Biochemist: The target is the transcriptional regulator YqjI from Hyphomicrobiales: MVRHFHERPAEEGQGRFREYMMMARGGGGFGRGGFGGPFGFGDGDGPGRPGRFLGQGQIRLLVLHLIGEEPRHGYDIIKAIEEMSGGFYAPSPGVIYPTLSYLEEAGYVVAADDGNKKRYSITDEGSAYLADNMFEASMALKALSTIGDKMKRRKERHKAEAGPELPRSVDVAMLNLREVIARKLDDDPAAASEIVRALLEFTARYE

The starting nanobody, numbered sequentially along its chain, is: DVQLVESGGGLVQPGGSLRLSCAASESTLSLRQVAWYRQGPGEQRELVAVILRRGTISYADSVKGRFTISRDNAKNMVYLLMSNLRPEDTAVYYCNRFTGGPWGQGTQVTVSS

Here is the predicted structure of the unmutated complex.
């Protein structure tokens, strides 16, 4: 009894899907620091690293999404992105404000004066555009959420260890050691005493 | 600090139906924008459906015509009605406010004969 609902997207959906995959694979091309590429996540030195974390189209959709959640000022958008990435990525004002100008000119957002700054709200056309591009928006949001989770786990582990900050290469090696030890202890809980002894011997080498 | 809770999963036979619910843990949060995702065994999470703040809805091609997302503002609930379920729909289902994470516990849907 096999019942598989055949689902074949329209030709237009196929074209959008392929363009979506191209944006996801490299907003700036492979090896040049494209979105989701080797420079965006695997080697990040924290917030403000040079290079392209998100492509221009992805930043537009991300900004539109944030304004669609609630009206925001430009600085609030920068802060929201930074918080979503756990501090790994904070776009500059030189990226965000031209993006807001583009969205306003396209009719996707409207700005209203709010003291010394502008407050942006999404329009019906902006909401429709976001829905039409939900997969591309989802990829940008997933990228931020993924790195944000990674940074949060790093902070929680650092807090639990109660120690000074280490260079990134050393810190990554410590994280790897922790994972190896955890797997060993899953297989052999009694190994904990020997692991502690080995770690104490290691630290003694550098005193 | 928004917490959303998924519920309504279960074991159903092929061709059956389930309605999943997405609720805020605090009643003061208005659920206007919600996305449903799912993660099957050994698979990456995939976007299934979204309802945006202004009411615009979009679905993944794999579920169009079978799944319906809806919002009940009076109850502050968002639902995913899944009809004509197939074994391929077996997954843990998650909702959030279209944030791409973080993820809750999810609700397991198992379609098995």
């Amino acid at each position: 009894m096999v019942r598989h609902f055949h689902e074949r997207p329209a030709e237009e959906g196929q074209g959008r899907f392929r363009e979506y995959m191209m944006m996801a694979r490299g907003g700036g091309g492979f090896g040049r620091g494209g979105f989701g590429g080797p420079f965006g996540f695997g080697d990040g030195d924290g917030p403000g690293r040079p290079g392209r974390f998100l492509g221009q189209g992805q930043i537009r959709l991300l900004v539109l999404h944030l304004i669609g959640e609630e009206p925001r000022h430009g600085y609030d958008i920068i802060k929201a992105i930074e918080e979503m990435s756990g501090g790994f990525y904070a776009p500059s004002p030189g990226v965000i404000y031209p993006t807001l100008s583009y969205l306003e000119e396209a009719g996707y957002v409207v700005a209203a004066d709010d003291g010394n700054k502008k407050r942006y709200s999404i329009t019906d056309e902006g909401s429709a555009y976001l829905a039409d591009n939900m997969f591309e928006a989802s990829m940008a949001l997933k990228a931020l959420s993924t790195i944000g989770d990674k940074m949060k786990r790093r902070k929680e582990r650092h807090k639990a260890e109660a120690g000074p900050e280490l260079p990134r290469s050393v810190d990554v090696a410590m994280l790897n050691l922790r994972e190896v030890i955890a797997r060993k202890l899953d297989d052999d809980p009694a190994a904990a005493s020997e692991i502690v002894r080995a770690l104490l011997e290691f630290t003694a080498r550098y005193e | 600090d928004v917490q959303l809770v998924e519920s309504g999963g279960g074991l159903v036979q092929p061709g059956g139906s389930l309605r999943l619910s997405c609720a805020a843990s605090e009643s003061t949060l208005s659920l206007r924008q919600v996305a449903w995702y799912r993660q099957g065994p050994g698979e990456q999470r995939e976007l299934v459906a979204v309802i945006l703040r202004r009411g615009t809805i979009s679905y993944a091609d794999s579920v169009k015509g079978r799944f319906t997302i809806s919002r009940d503002n009076a109850k502050n609930m968002v639902y995913l009605l899944m009809s004509n379920l197939r074994p391929e729909d077996t997954a843990v289902y998650y909702c959030n406010r279209f944030t791409g994470g973080p993820w809750g516990q999810g609700t397991q849907v198992t379609v098995s004969s």

Structural biologist: Every structure and outcome here comes from computational prediction rather than measurement.

Biochemist: The first round makes Q33H in CDR1 and T99W in CDR3. What happens?

Structural biologist: Computed binding goes down sharply. Q33 only grazes the target's H65 and E69, and T99 its L141 and S145. The mutant has no reliable pose, so contacts cannot show which mutation is responsible.

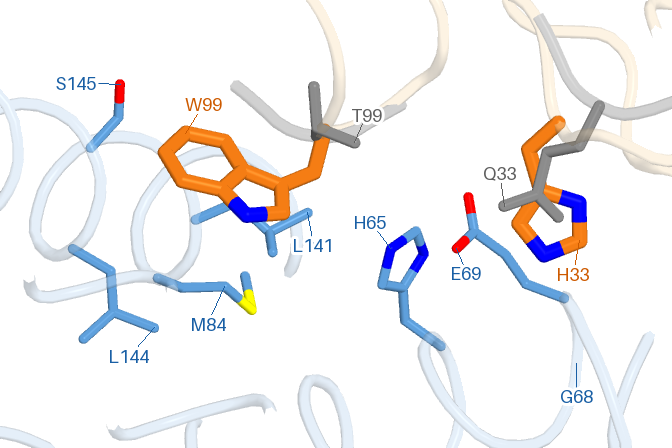
Q33H and T99W near target H65, E69, L141 and S145, with old side chains gray, new ones orange and target residues blue. Dashes in these pictures mark polar contacts in a single prediction; only those that persist from model to model count as bonds in the text.

Biochemist: What about V50I and L52D, both in CDR2?

Structural biologist: They come out far behind in the prediction. V50 rests on target M134, and L52 on target L130 and A131. The mutant cannot be placed with confidence, but a charged aspartate plausibly suits that nonpolar patch poorly.

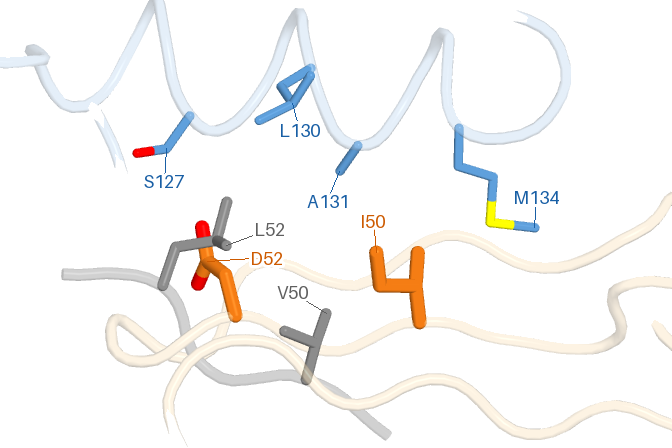
V50I and L52D beside target L130, A131 and M134.

Biochemist: And T99W with G100L in CDR3?

Structural biologist: This pair comes out ahead in the prediction and enters the parent sequence. Where threonine hardly reached, the broad tryptophan ring lies against target L141 and K142, and its backbone hydrogen-bonds to S145. L100 trades glycine's backbone bond to S145 for contact with target M84. The pose shifts, and the binder's R97 gains a salt bridge to target E69. More buried nonpolar surface probably helps, though neither mutation is isolated.

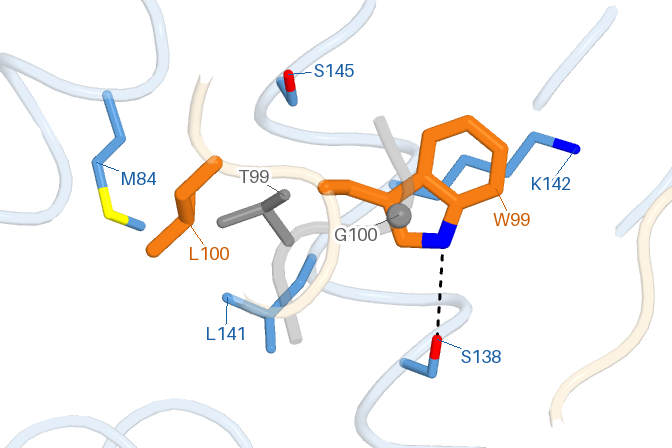
T99W and G100L near target M84, L141, K142 and S145, with the old binder laid onto the new pose.

Biochemist: How do Q33H, I57T in CDR2 and F98L in CDR3 fare?

Structural biologist: They are computed to be strongly unfavorable. H33 gains a backbone bond to target E69 but lacks glutamine's hydrogen bond to H65. T57 loses isoleucine's backbone pairing with target M1 and R3. L98 keeps target M134 and L141 but leaves H65, which the phenylalanine ring touched.

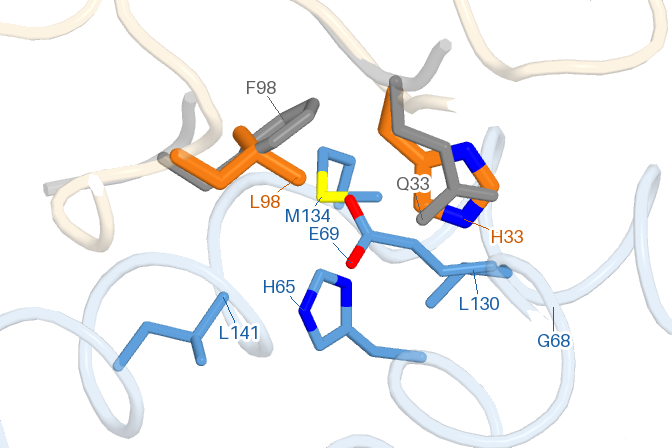
Q33H and F98L near target H65, E69, M134 and L141.

Biochemist: Suppose F98L comes with Q33N?

Structural biologist: Computed binding drops a long way. The shorter N33 still hydrogen-bonds to target H65 and adds a backbone bond to E69, but no longer lies against G68 and E69. L98 loses target L141. Smaller side chains may fill this stretch less well.

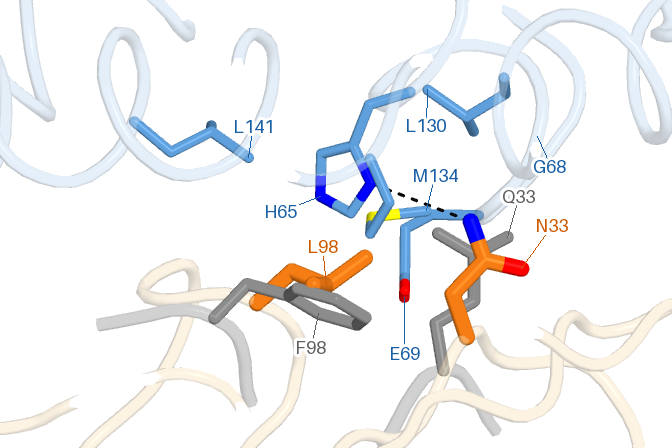
Q33N and F98L near target H65, G68, E69 and L141.

Biochemist: What do Y59H in CDR2 and R97N in CDR3 do?

Structural biologist: They land far behind in the prediction. Y59 touched target V2 and paired backbones with F5, whereas H59 just brushes M134. Neutral N97 cannot keep arginine's salt bridge to target E69. The pose shifts, and the binder's R32 takes over that bridge, apparently without making up the loss.

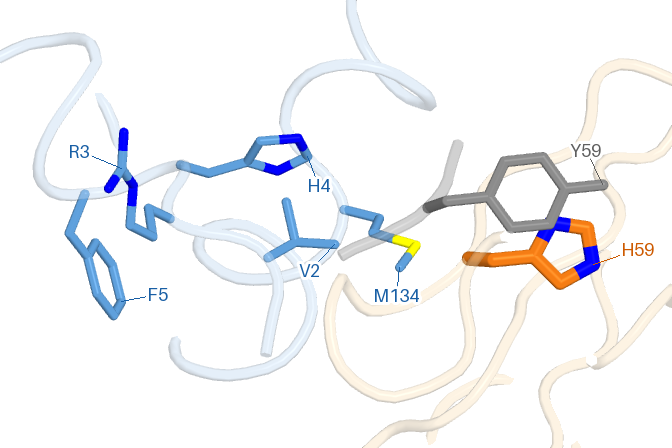
Y59H with target V2, F5 and M134.

Biochemist: How about V34I in CDR1, T56N in CDR2 and G101D in CDR3?

Structural biologist: Computed binding goes up, and all three join the parent sequence. The contacts don't explain why. Position 34 has no stable target contact either way, and N56, like threonine, hydrogen-bonds to target S127 and touches A131. D101 even brings a negative charge near target D149, which would normally repel.

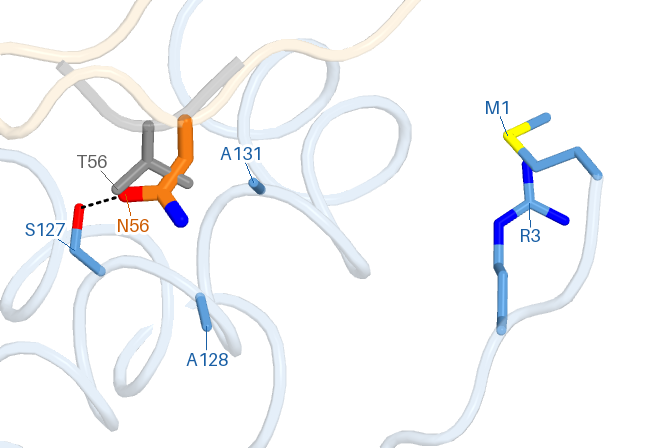
T56N beside target S127, A128 and A131.

Biochemist: Next are R32F in CDR1, with L52E and I57R in CDR2.

Structural biologist: The set is computed to be highly unfavorable. The nanobody adopts a different pose, with E52 leaving target L130 and A131 for a salt bridge to R16 and a hydrogen bond to Y20. F32 meets target M84 and S145, where arginine had no stable contact, while position 57 stays marginal. As with aspartate, a charge at 52 seems ill suited to the original patch.

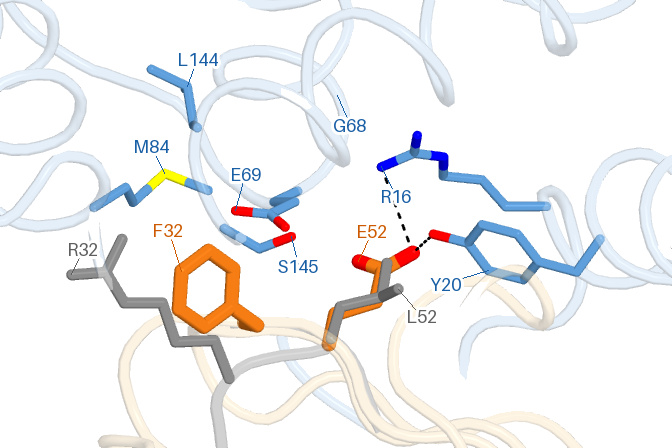
L52E and R32F near target R16, Y20, M84 and S145, with the old binder laid onto the new pose.

Biochemist: What do Q33H, I57T and F98L do in this newer parent sequence?

Structural biologist: They come out behind in the prediction. H33 adds contact with target H65 and G68 and a backbone bond to E69, position 57 still skims target A131, and L98 keeps phenylalanine's partners. The contacts leave the decline unexplained.

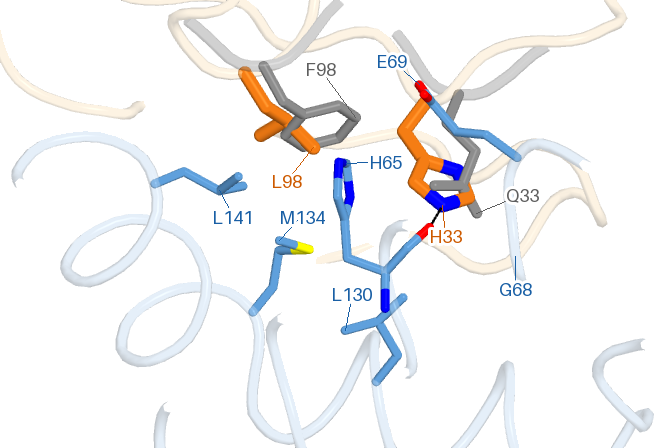
Q33H and F98L among target H65, G68, E69, M134 and L141.

Biochemist: And V50A with F98I?

Structural biologist: Computed binding is about level, so the parent sequence stays. The smaller A50 still reaches target M134, and the binder's L47 and S58 join it there. I98 keeps target H65 and M134 and swaps L141 for S138, while the binder's W99 loses its backbone bond to S145. Gains and losses may cancel.

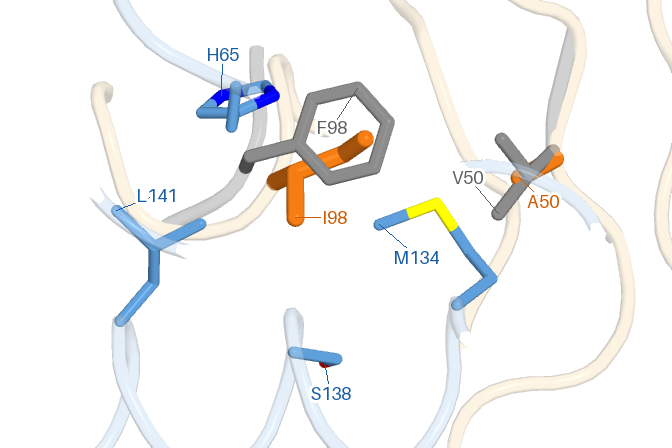
V50A and F98I near target H65, M134, S138 and L141.

Biochemist: What comes of N56P with F98L?

Structural biologist: The pair is computed to be unfavorable. Proline has no polar side chain, so asparagine's hydrogen bond to target S127 goes, and contact moves from A131 to A128. The pose shifts, L98 loses target L141, and the binder's W99 loses its bond to S145.

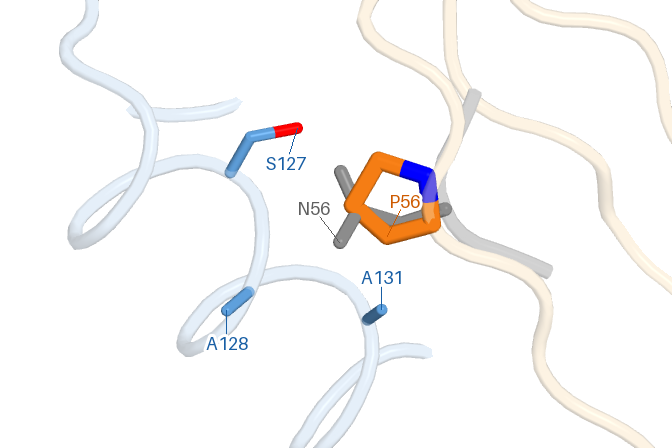
N56P beside target S127, A128 and A131.

Biochemist: How about Q33P and F98Q?

Structural biologist: Computed binding falls steeply. P33 touches target E69 as glutamine did. Q98 hydrogen-bonds to target H65 but gives up M134 and L141, and the binder's W99 loses its bond to S145. An amide is probably a poor substitute for a ring against those greasy side chains.

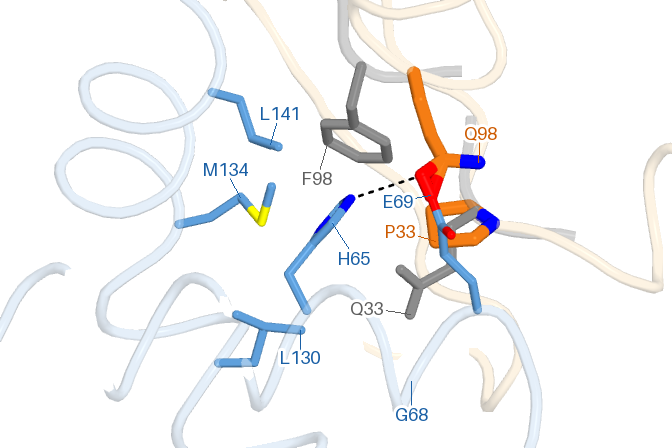
Q33P and F98Q near target H65, E69, M134 and L141.

Biochemist: Take R54M in CDR2, with R97G and D101A.

Structural biologist: That comes out far behind in the prediction. R54 forms a salt bridge with target D124 and hydrogen-bonds to the backbone of I122. Methionine lies along the same stretch but can do neither, a likely cost. Position 97 is marginal at target E69 before and after, and A101 removes the like charge near target D149 without rescuing the design.

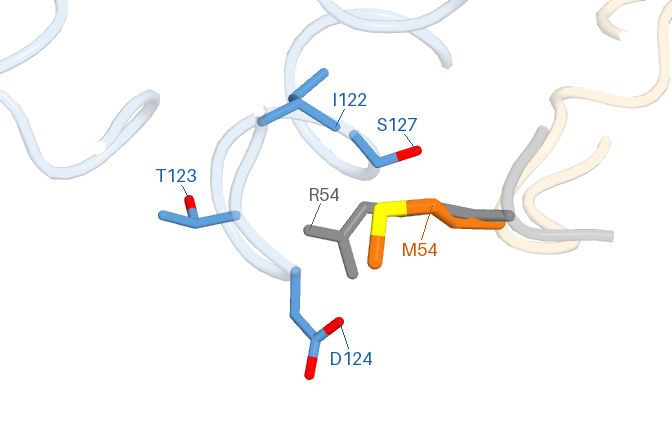
R54M beside target I122, T123, D124 and S127.

Biochemist: What about L52W with F98L?

Structural biologist: Computed binding goes down heavily. W52 adds target M134 to leucine's L130 and A131, but the pose shifts, L98 leaves M134, and the binder's R54 no longer rests against target I122. The larger ring may crowd this site.

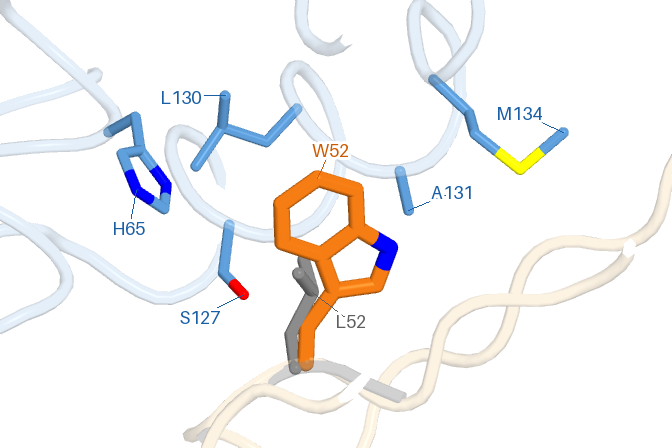
L52W near target L130, A131 and M134, with the old binder laid onto the new pose.

Biochemist: And R32I, R54G and D101T?

Structural biologist: Together they are computed to be unfavorable. Glycine gives up all of R54's contacts, including the bridge to target D124. I32 only brushes target G68 and E69, and T101 has no stable partner. The pose shifts and the binder's R53 gains a backbone bond to target S127, which may soften the loss.

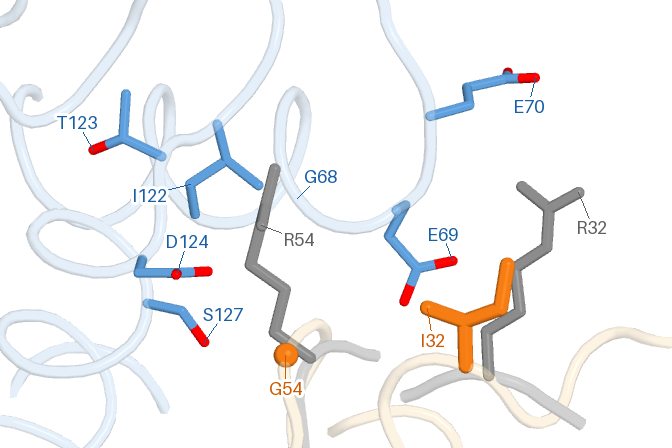
R32I and R54G near target G68, E69, I122 and D124.

Biochemist: How do R32F, L52I and I57T compare?

Structural biologist: They fall behind in the prediction, for no reason the contacts reveal. I52 keeps target L130 and A131 and adds M134, position 32 stays out of steady contact, and position 57 still grazes target A131.

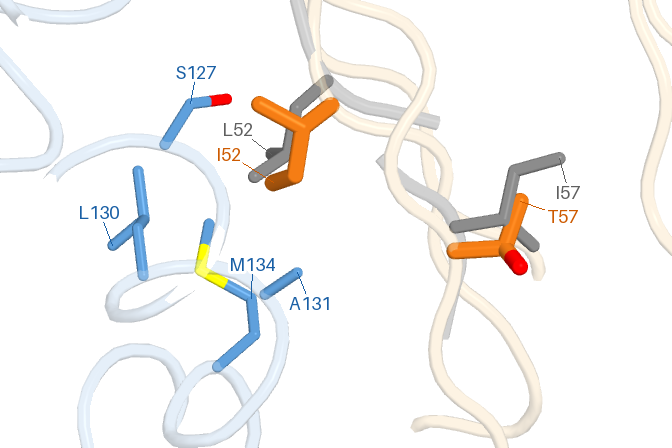
L52I and I57T near target L130, A131 and M134.

Biochemist: What happens with R53T in CDR2 and F98L?

Structural biologist: Computed binding goes down. T53 retains arginine's hydrogen bond to the backbone of target G68, while L98 loses target L141. Every round containing F98L trails its parent sequence, which hints that leucine fits less well, though it always has companions.

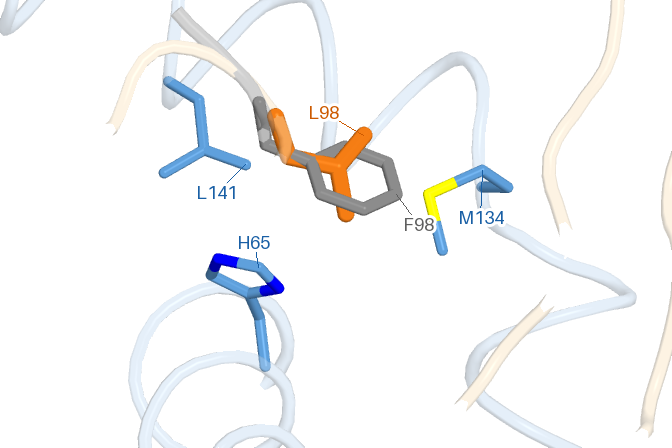
F98L beside target H65, M134 and L141.

Biochemist: And L52M and S58N in CDR2, with F98P?

Structural biologist: These are computed to be very unfavorable. M52 adds target M134, and N58 hydrogen-bonds to the backbone of target A131, which serine scarcely touched. But P98 loses target L141, and the binder's N56 slides from A131 to A128. Proline may also distort CDR3.

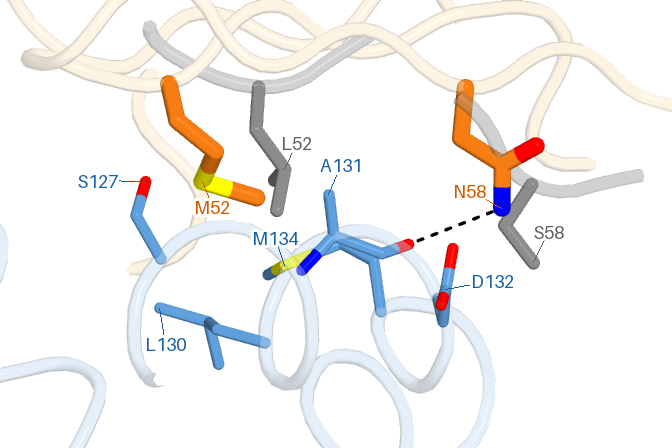
L52M and S58N near target L130, A131 and M134.

Biochemist: Which design is best overall?

Structural biologist: The one carrying V34I, T56N, T99W, G100L and G101D. It comes out far ahead of the start in the prediction, with a confidently modelled interface: DVQLVESGGGLVQPGGSLRLSCAASESTLSLRQIAWYRQGPGEQRELVAVILRRGNISYADSVKGRFTISRDNAKNMVYLLMSNLRPEDTAVYYCNRFWLDPWGQGTQVTVSS

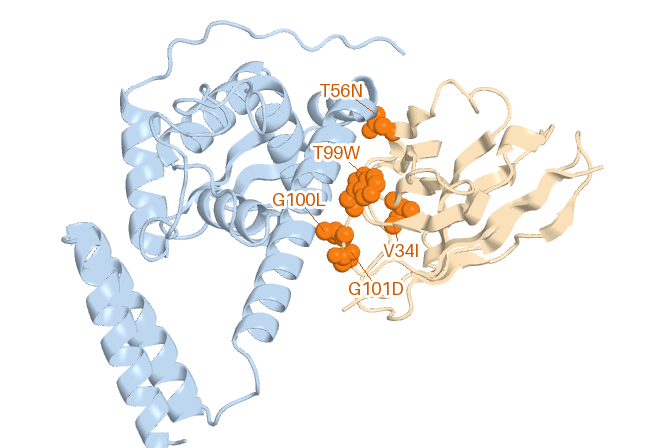
The final complex, target pale blue and binder pale orange, with side chains that differ from the start as orange spheres.

Biochemist: So what does this target want from a binder?

Structural biologist: The predictions favor nonpolar side chains along the target's helical surface from L130 to L141, with polar anchors around it. In the binder, that means leucine at 52 against L130 and A131, valine or perhaps alanine at 50 on M134, and phenylalanine at 98 spanning H65, M134 and L141; isoleucine there holds level alongside V50A. Tryptophan at 99, introduced with L100, covers target L141 and K142 and hydrogen-bonds to S138 and S145.

The favored anchors are arginine at 54 for target D124 and the I122 backbone, and a small hydrogen-bonding residue at 56 for S127. The binder's R53 and Q44 also bond to target G68 and K142, respectively.

The predictions argue against acidic or very bulky residues at 52, removing arginine from 54, proline at 56, replacing Q33, and leucine, glutamine or proline at 98. Since the mutations all come in groups, each of these preferences is an inference.